Substitutions in a nanobody against a peptidase A2 domain

The target is the Peptidase A2 domain-containing protein from Chloroflexota.

Target sequence: MGTFRVQIEVGDPQGERFLAVEALVDTGATNTTLPSPLLASLGVTPHTTTVFELADGRELELGVGRTWVRVNGLQEFTQVVFASEGTEPILGAVTLEEMGLAVDPVKRRLQPVRKYLM

Starting nanobody, numbered sequentially along the chain: EVQLVESGGGLVRAGGSLRLSCAASLRTSKTIIVRMGWFRQDPGKEREFVAAIMLLIDTTSYPDSVKGRFTISKDNARNAVYLQMNNLKPEDTAVYYCAVSNFWQALEELYAYWGQGTQVTVSS

Computed backbone of the complex, before any changes:
Amino acid sequence: MGTFRVQIEVGDPQGERFLAVEALVDTGATNTTLPSPLLASLGVTPHTTTVFELADGRELELGVGRTWVRVNGLQEFTQVVFASEGTEPILGAVTLEEMGLAVDPVKRRLQPVRKYLM
Amino acid sequence: EVQLVESGGGLVRAGGSLRLSCAASLRTSKTIIVRMGWFRQDPGKEREFVAAIMLLIDTTSYPDSVKGRFTISKDNARNAVYLQMNNLKPEDTAVYYCAVSNFWQALEELYAYWGQGTQVTVSS
Repeated sequence: MGTFRVQIEVGDPQGERFLAVEALVDTGATNTTLPSPLLASLGVTPHTTTVFELADGRELELGVGRTWVRVNGLQEFTQVVFASEGTEPILGAVTLEEMGLAVDPVKRRLQPVRKYLM
Repeated sequence: EVQLVESGGGLVRAGGSLRLSCAASLRTSKTIIVRMGWFRQDPGKEREFVAAIMLLIDTTSYPDSVKGRFTISKDNARNAVYLQMNNLKPEDTAVYYCAVSNFWQALEELYAYWGQGTQVTVSS
């Protein structure tokens, strides 16, 4: 449960304009998850849908798209899940790995790590 | 970088109306203004939230003290907001500040750019 919040920026698909979001850093979450109205306001549309299994066994079909996310001076065109309006923004494990970032659990911050071709 | 220009303050009798305006100008095209809001402050008192509107969607917010009397509206083409203040009371007397945020979340500490304020005085 070593979660913490960071400021990220989320951009339009062209990477020209960004808005700021406080997001929960959660390495237990595979995907970066953002409110659908936030993504729609940037002109991001889902390119597919994916079925997600909730902890209680229910299935939920959510839109999936890609857009720019910036954090700590790094940026990546990353997969984002379109969640309901009230959902807390989550910076997930895939985006962190793409950016070469890991969690420092002692200082509760993101730190650079080496990227490896695997 | 945002510069804010406020106008519309003044002296009005109780029960009257005023309309405040705030125009934002961007120094760079890379920043999205997500929220514009109005706050007010009397000398020696804490700053009070008055109204906010999201520019990207049509969400407005008001505290109970002004709900039903004040209305915020926007003009996205001009990056401007307006505060229509009706049925003004002496306790509405304050300096009114326009502020903007580039954050999706509605927290006062996330408003990074503030105007110099405009005085509203409501006489009995």

All structures here are computer models, and every effect on binding is predicted from them rather than measured.

What happens with L to T at position 26, in the binder's CDR1, where the leucine has no lasting contact with the target? Computed binding goes down, so the starting design remains the reference, the best design so far. The variant cannot be placed reliably on the target, and the contacts do not explain the loss.

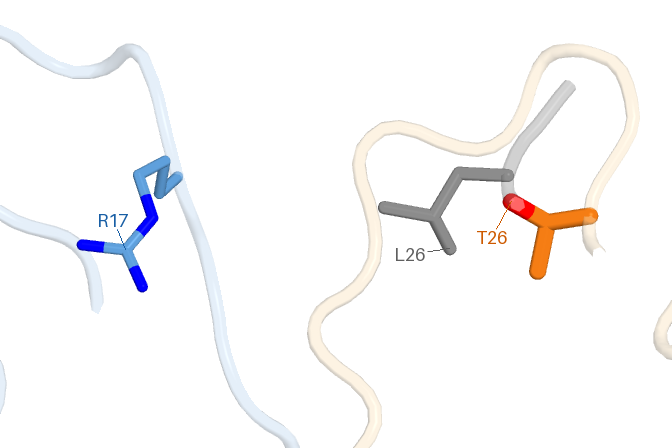
L to T at position 26, with the old side chain in gray, the new one in orange and target R17 in blue. Each close-up shows one of several predicted models, with close polar atoms joined by dashes; the discussion ignores those that don't recur across predictions.

In CDR3, binder Q105 rests against target E22 and hydrogen-bonds to its backbone. What does Q to D at position 105 do? Computed binding goes down sharply, and no dependable bound structure emerges. Aspartate is shorter and cannot donate that hydrogen bond, and its negative charge probably repels E22.

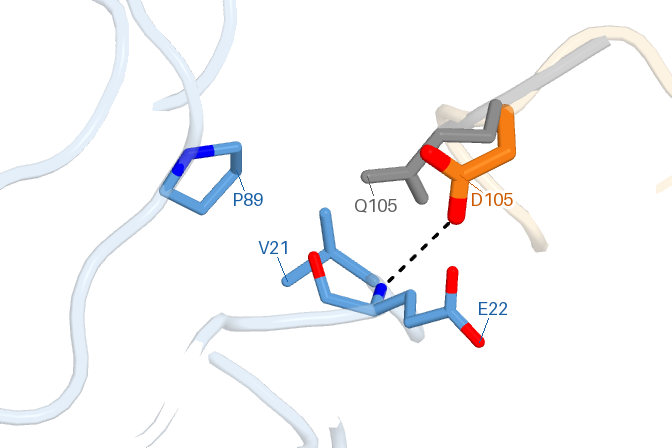
Q to D at position 105, with target V21, E22 and P89.

How does F to M at position 103 fare, replacing a CDR3 ring that lies against target Q7, A20 and V21? Computed binding goes down, and the binder's placement becomes uncertain. Methionine is hydrophobic too, but a flexible chain may cover these strand residues less well than a flat ring.

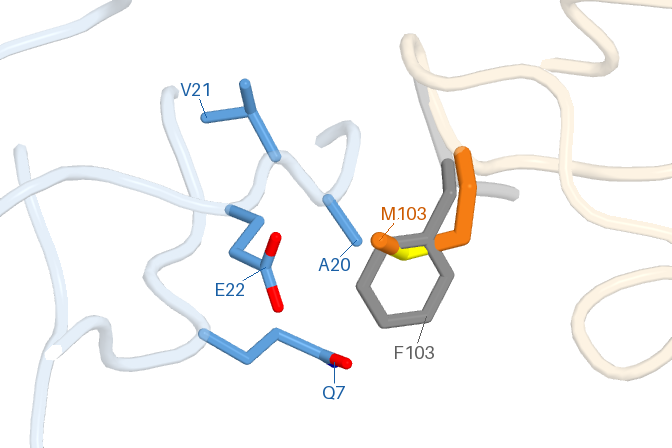
F to M at position 103, with target Q7, A20, V21 and E22.

Binder L26 has no steady partner on the target, so what comes of a larger side chain, L to F at position 26? Computed binding goes down, with no reliable bound arrangement. Since threonine also loses ground, leucine may help shape CDR1, though the contacts cannot confirm this.

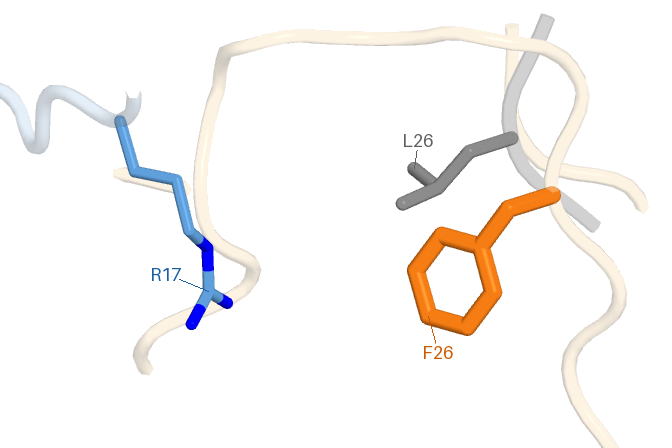
L to F at position 26, with target R17.

What if the ring against target Q7, A20 and V21 gives way to a charge, with F to R at position 103? Computed binding goes far down, and the model settles on no clear complex. Arginine is costly to pull out of water, and the nonpolar A20 and V21 probably offer little in return.

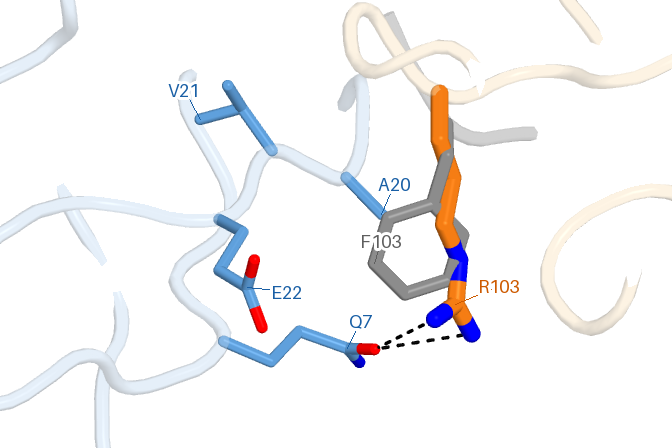
F to R at position 103, with target Q7, A20, V21 and E22.

Binder N102, in CDR3, shares a backbone hydrogen bond with target A20. Does N to D at position 102 matter? Computed binding goes down steeply, leaving the bound position in doubt. Aspartate has the same backbone and nearly the same shape, so its charge is the likely cause, perhaps because this target strand also carries E22.

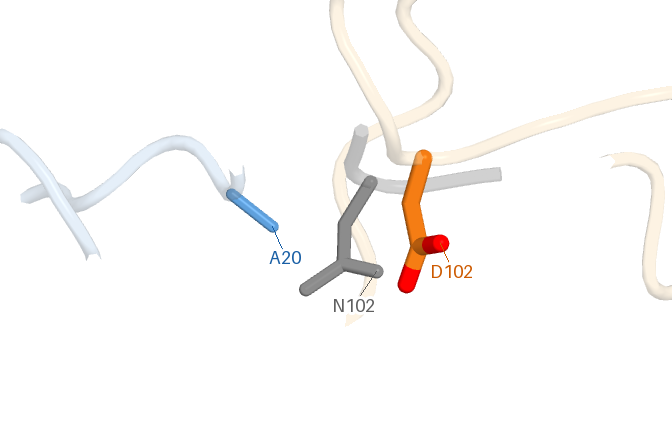
N to D at position 102, with target A20.

What follows from T to I at position 31, a CDR1 site that only grazes target R17 and F18? Computed binding is about the same, and the reference keeps threonine. Isoleucine merely brushes F18, presumably too lightly for its extra hydrophobic surface to count.

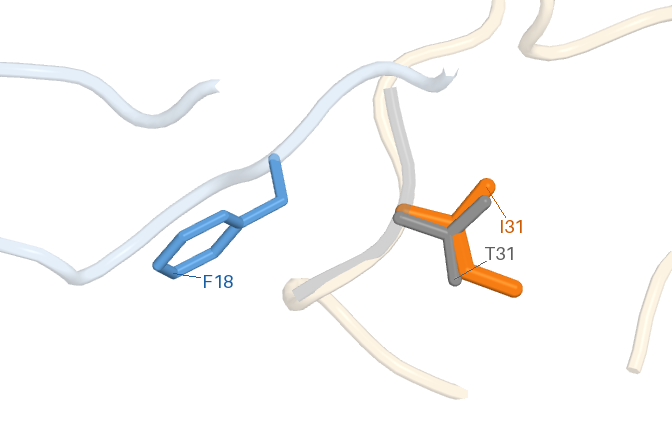
T to I at position 31, with target F18.

Binder I32, also in CDR1, nestles against target R17, F18 and L19 and pairs its backbone with that of F18. How does I to F at position 32 turn out? Computed binding goes down by a wide margin. No trustworthy complex is predicted, but the bulkier ring plausibly crowds a spot where the backbones must come close.

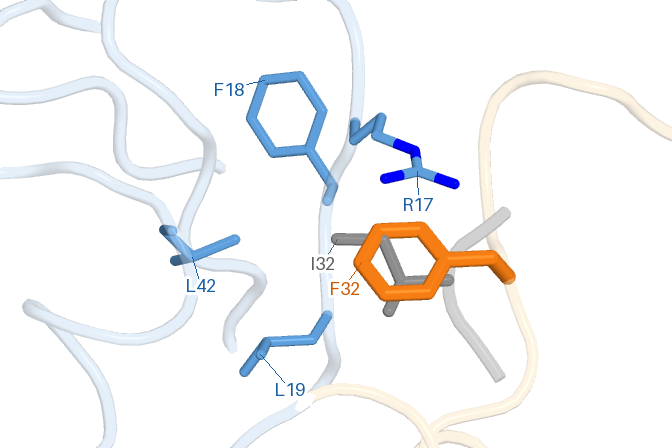
I to F at position 32, with target R17, F18, L19 and L42.

What about L to K at position 107, where the CDR3 leucine makes no consistent target contact? Computed binding goes up strongly, and this variant becomes the reference. K107 forms a salt bridge with target E22, and binder L110 now leans on E22 as well. Giving that acidic side chain a positive partner probably accounts for the gain.

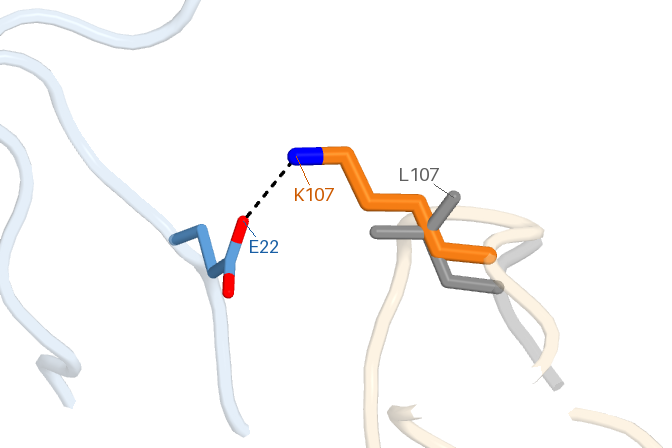
L to K at position 107, with target E22.

With binder L110 in CDR3 now against target E22, what does L to Y at position 110 bring? Computed binding goes up, and Y110 joins K107 in the reference. The tyrosine hydrogen-bonds to E22, while binder F103 gives up a contact with that residue. Either the hydroxyl or the broad ring could be responsible, since this substitution adds both.

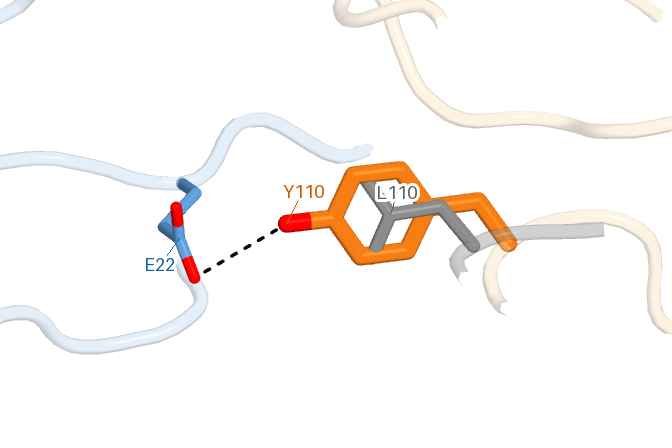
L to Y at position 110, with target E22.

How does the ring on target Q7, A20 and V21 respond to an added hydroxyl, with F to Y at position 103? Computed binding holds about level, so F103 stays. Tyrosine keeps those contacts and adds a hydrogen bond to Q7, which may only repay the bonds to water it replaces.

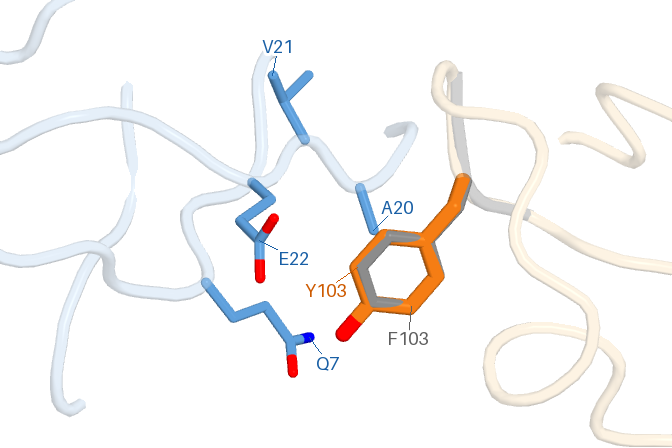
F to Y at position 103, with target Q7, A20, V21 and E22.

Binder K107 forms a salt bridge with target E22. What changes with K to R at position 107? Computed binding hardly moves, and lysine is retained. Arginine makes the same bridge, suggesting that the positive charge matters more than the group carrying it.

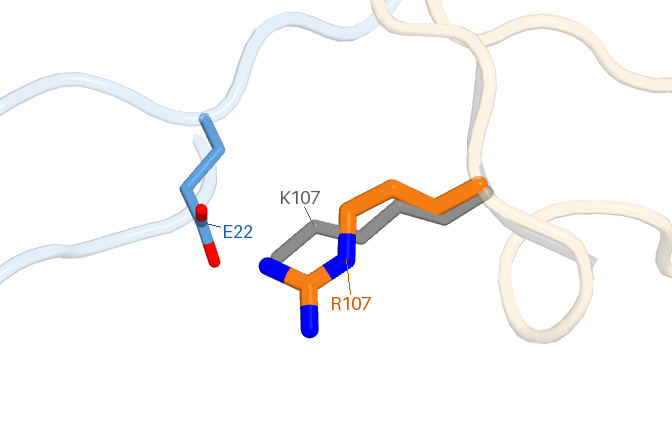
K to R at position 107, with target E22.

What is the effect of Y to F at position 110, which takes the hydroxyl from a tyrosine hydrogen-bonded to target E22? Computed binding is essentially unchanged, and the reference keeps Y110. Phenylalanine lies against E22 without the hydrogen bond, so the earlier gain over leucine probably comes mainly from the ring.

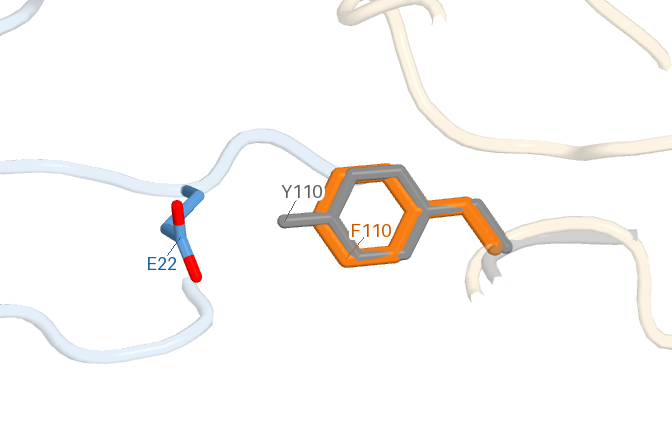
Y to F at position 110, with target E22.

Binder Q105 touches target E22 and hydrogen-bonds to its backbone. How does Q to H at position 105 compare? Computed binding goes down heavily. Histidine keeps both interactions and also reaches target V21 and P89, but binder F103 loses touch with V21. The rigid ring may disturb neighbouring packing that the slender, flexible glutamine allows.

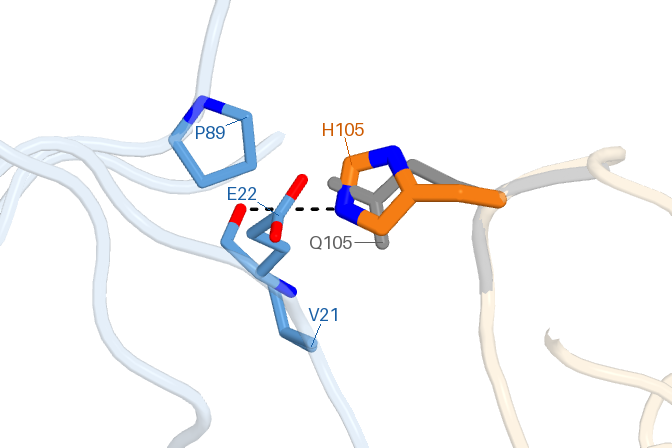
Q to H at position 105, with target V21, E22 and P89.

What happens when a branched side chain replaces the ring on target Q7, A20 and V21, with F to L at position 103? Computed binding goes a long way down. Leucine touches the same residues, while binder L56 and W104 gain contact with target L19, and W104 with V21. However, binder K30 and I32 lose their backbone hydrogen bonds to target F18, and I32 no longer rests on it. The aromatic ring may seat the binder so that CDR1 and CDR3 can engage together.

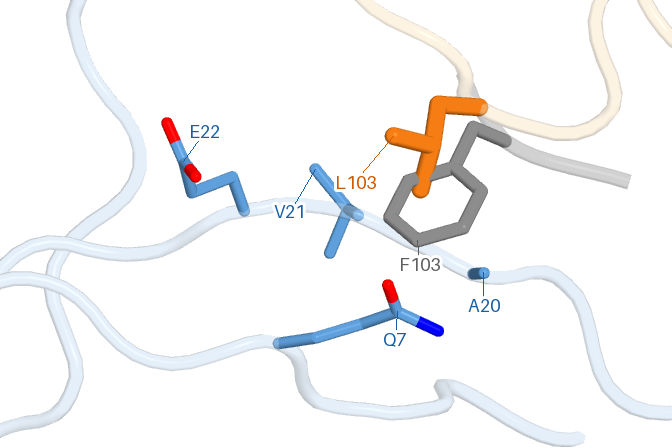
F to L at position 103, with target Q7, A20, V21 and E22.

In CDR2, binder L56 sits against S41 in a target helix. Does L to M at position 56 make a difference? Computed binding stays much as it was, and leucine remains. Methionine meets S41 too, so this site seems to accept either hydrophobic chain.

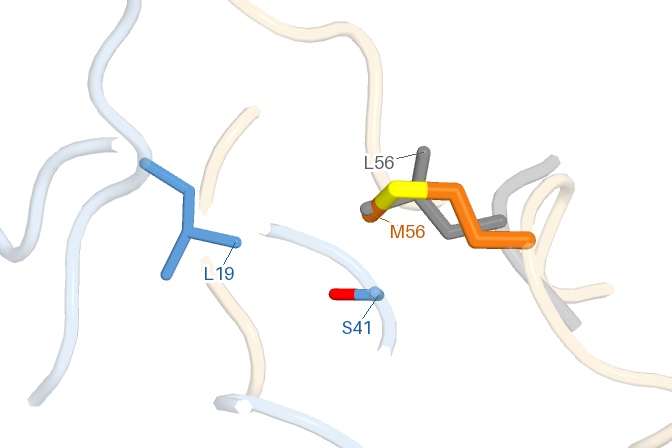
L to M at position 56, with target L19 and S41.

What results from M to N at position 54, a CDR2 site with no stable target contact? Computed binding goes up, and the reference takes on N54. Asparagine has no regular partner on the target either, so the contacts leave the gain unexplained. An effect on the binder's own loop is one possibility.

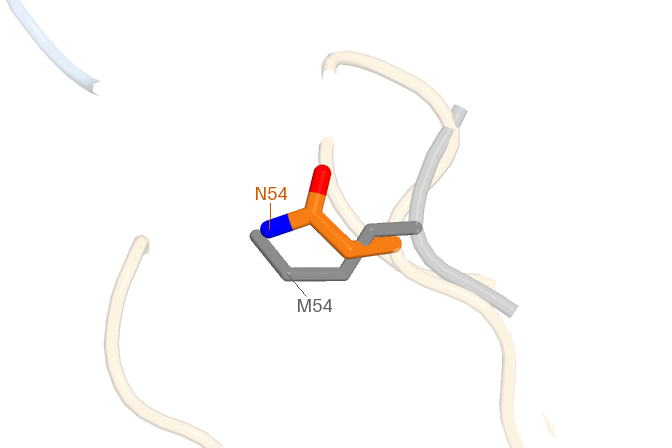
M to N at position 54, with no target residue near enough to draw.

Binder I32 lies against target R17, F18 and L19, its backbone bonded to F18. What does the polar substitution I to N at position 32 do? Computed binding goes down sharply. Asparagine hydrogen-bonds to the F18 backbone but loses the packing, and binder K30 loses its own backbone bond to F18, although binder L56 gains contact with L19. Together with the phenylalanine result, this suggests a need for a hydrophobic side chain of moderate size.

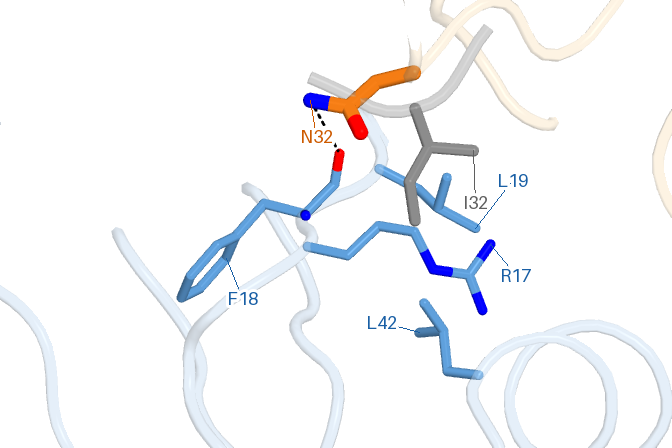
I to N at position 32, with target R17, F18, L19 and L42.

The best design overall combines M to N at position 54, L to K at position 107 and L to Y at position 110. Its computed binding is far above that of the start, and its interface is modelled with confidence.

Final sequence: EVQLVESGGGLVRAGGSLRLSCAASLRTSKTIIVRMGWFRQDPGKEREFVAAINLLIDTTSYPDSVKGRFTISKDNARNAVYLQMNNLKPEDTAVYYCAVSNFWQAKEEYYAYWGQGTQVTVSS

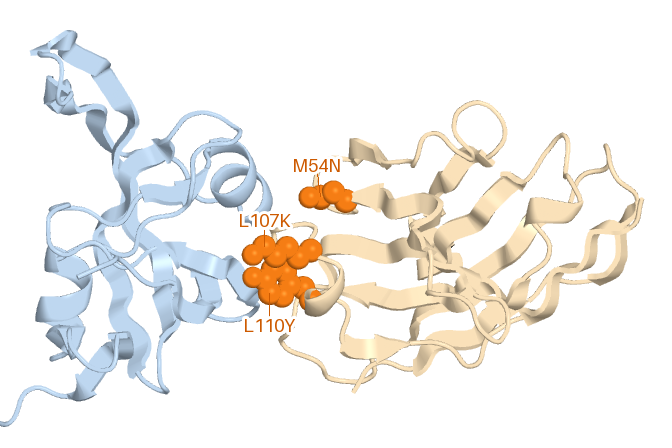
The final complex, with the target in pale blue, the binder in pale orange and side chains that differ from the start as orange spheres.

The predictions favor a binder that follows the target strand from F18 to E22, with backbone hydrogen bonds from binder K30 and I32 to F18, and from binder N102 and W104 to A20. Along it they prefer a compact hydrophobic isoleucine at binder position 32, neutral amides at 102 and 105, and phenylalanine or tyrosine at 103. Target E22 is best met by a positive charge at binder position 107 and an aromatic ring at 110. Binder V34 on target L19 and binder W104 on target P37 and L38 add hydrophobic contacts, with alternatives untested, while leucine or methionine serves at 56.

The predictions disfavor aspartate at binder position 102 or 105, histidine at 105, a nonaromatic residue at 103, and a bulky or polar one at 32. They also prefer leucine at 26 and asparagine at 54, although neither steadily touches the target.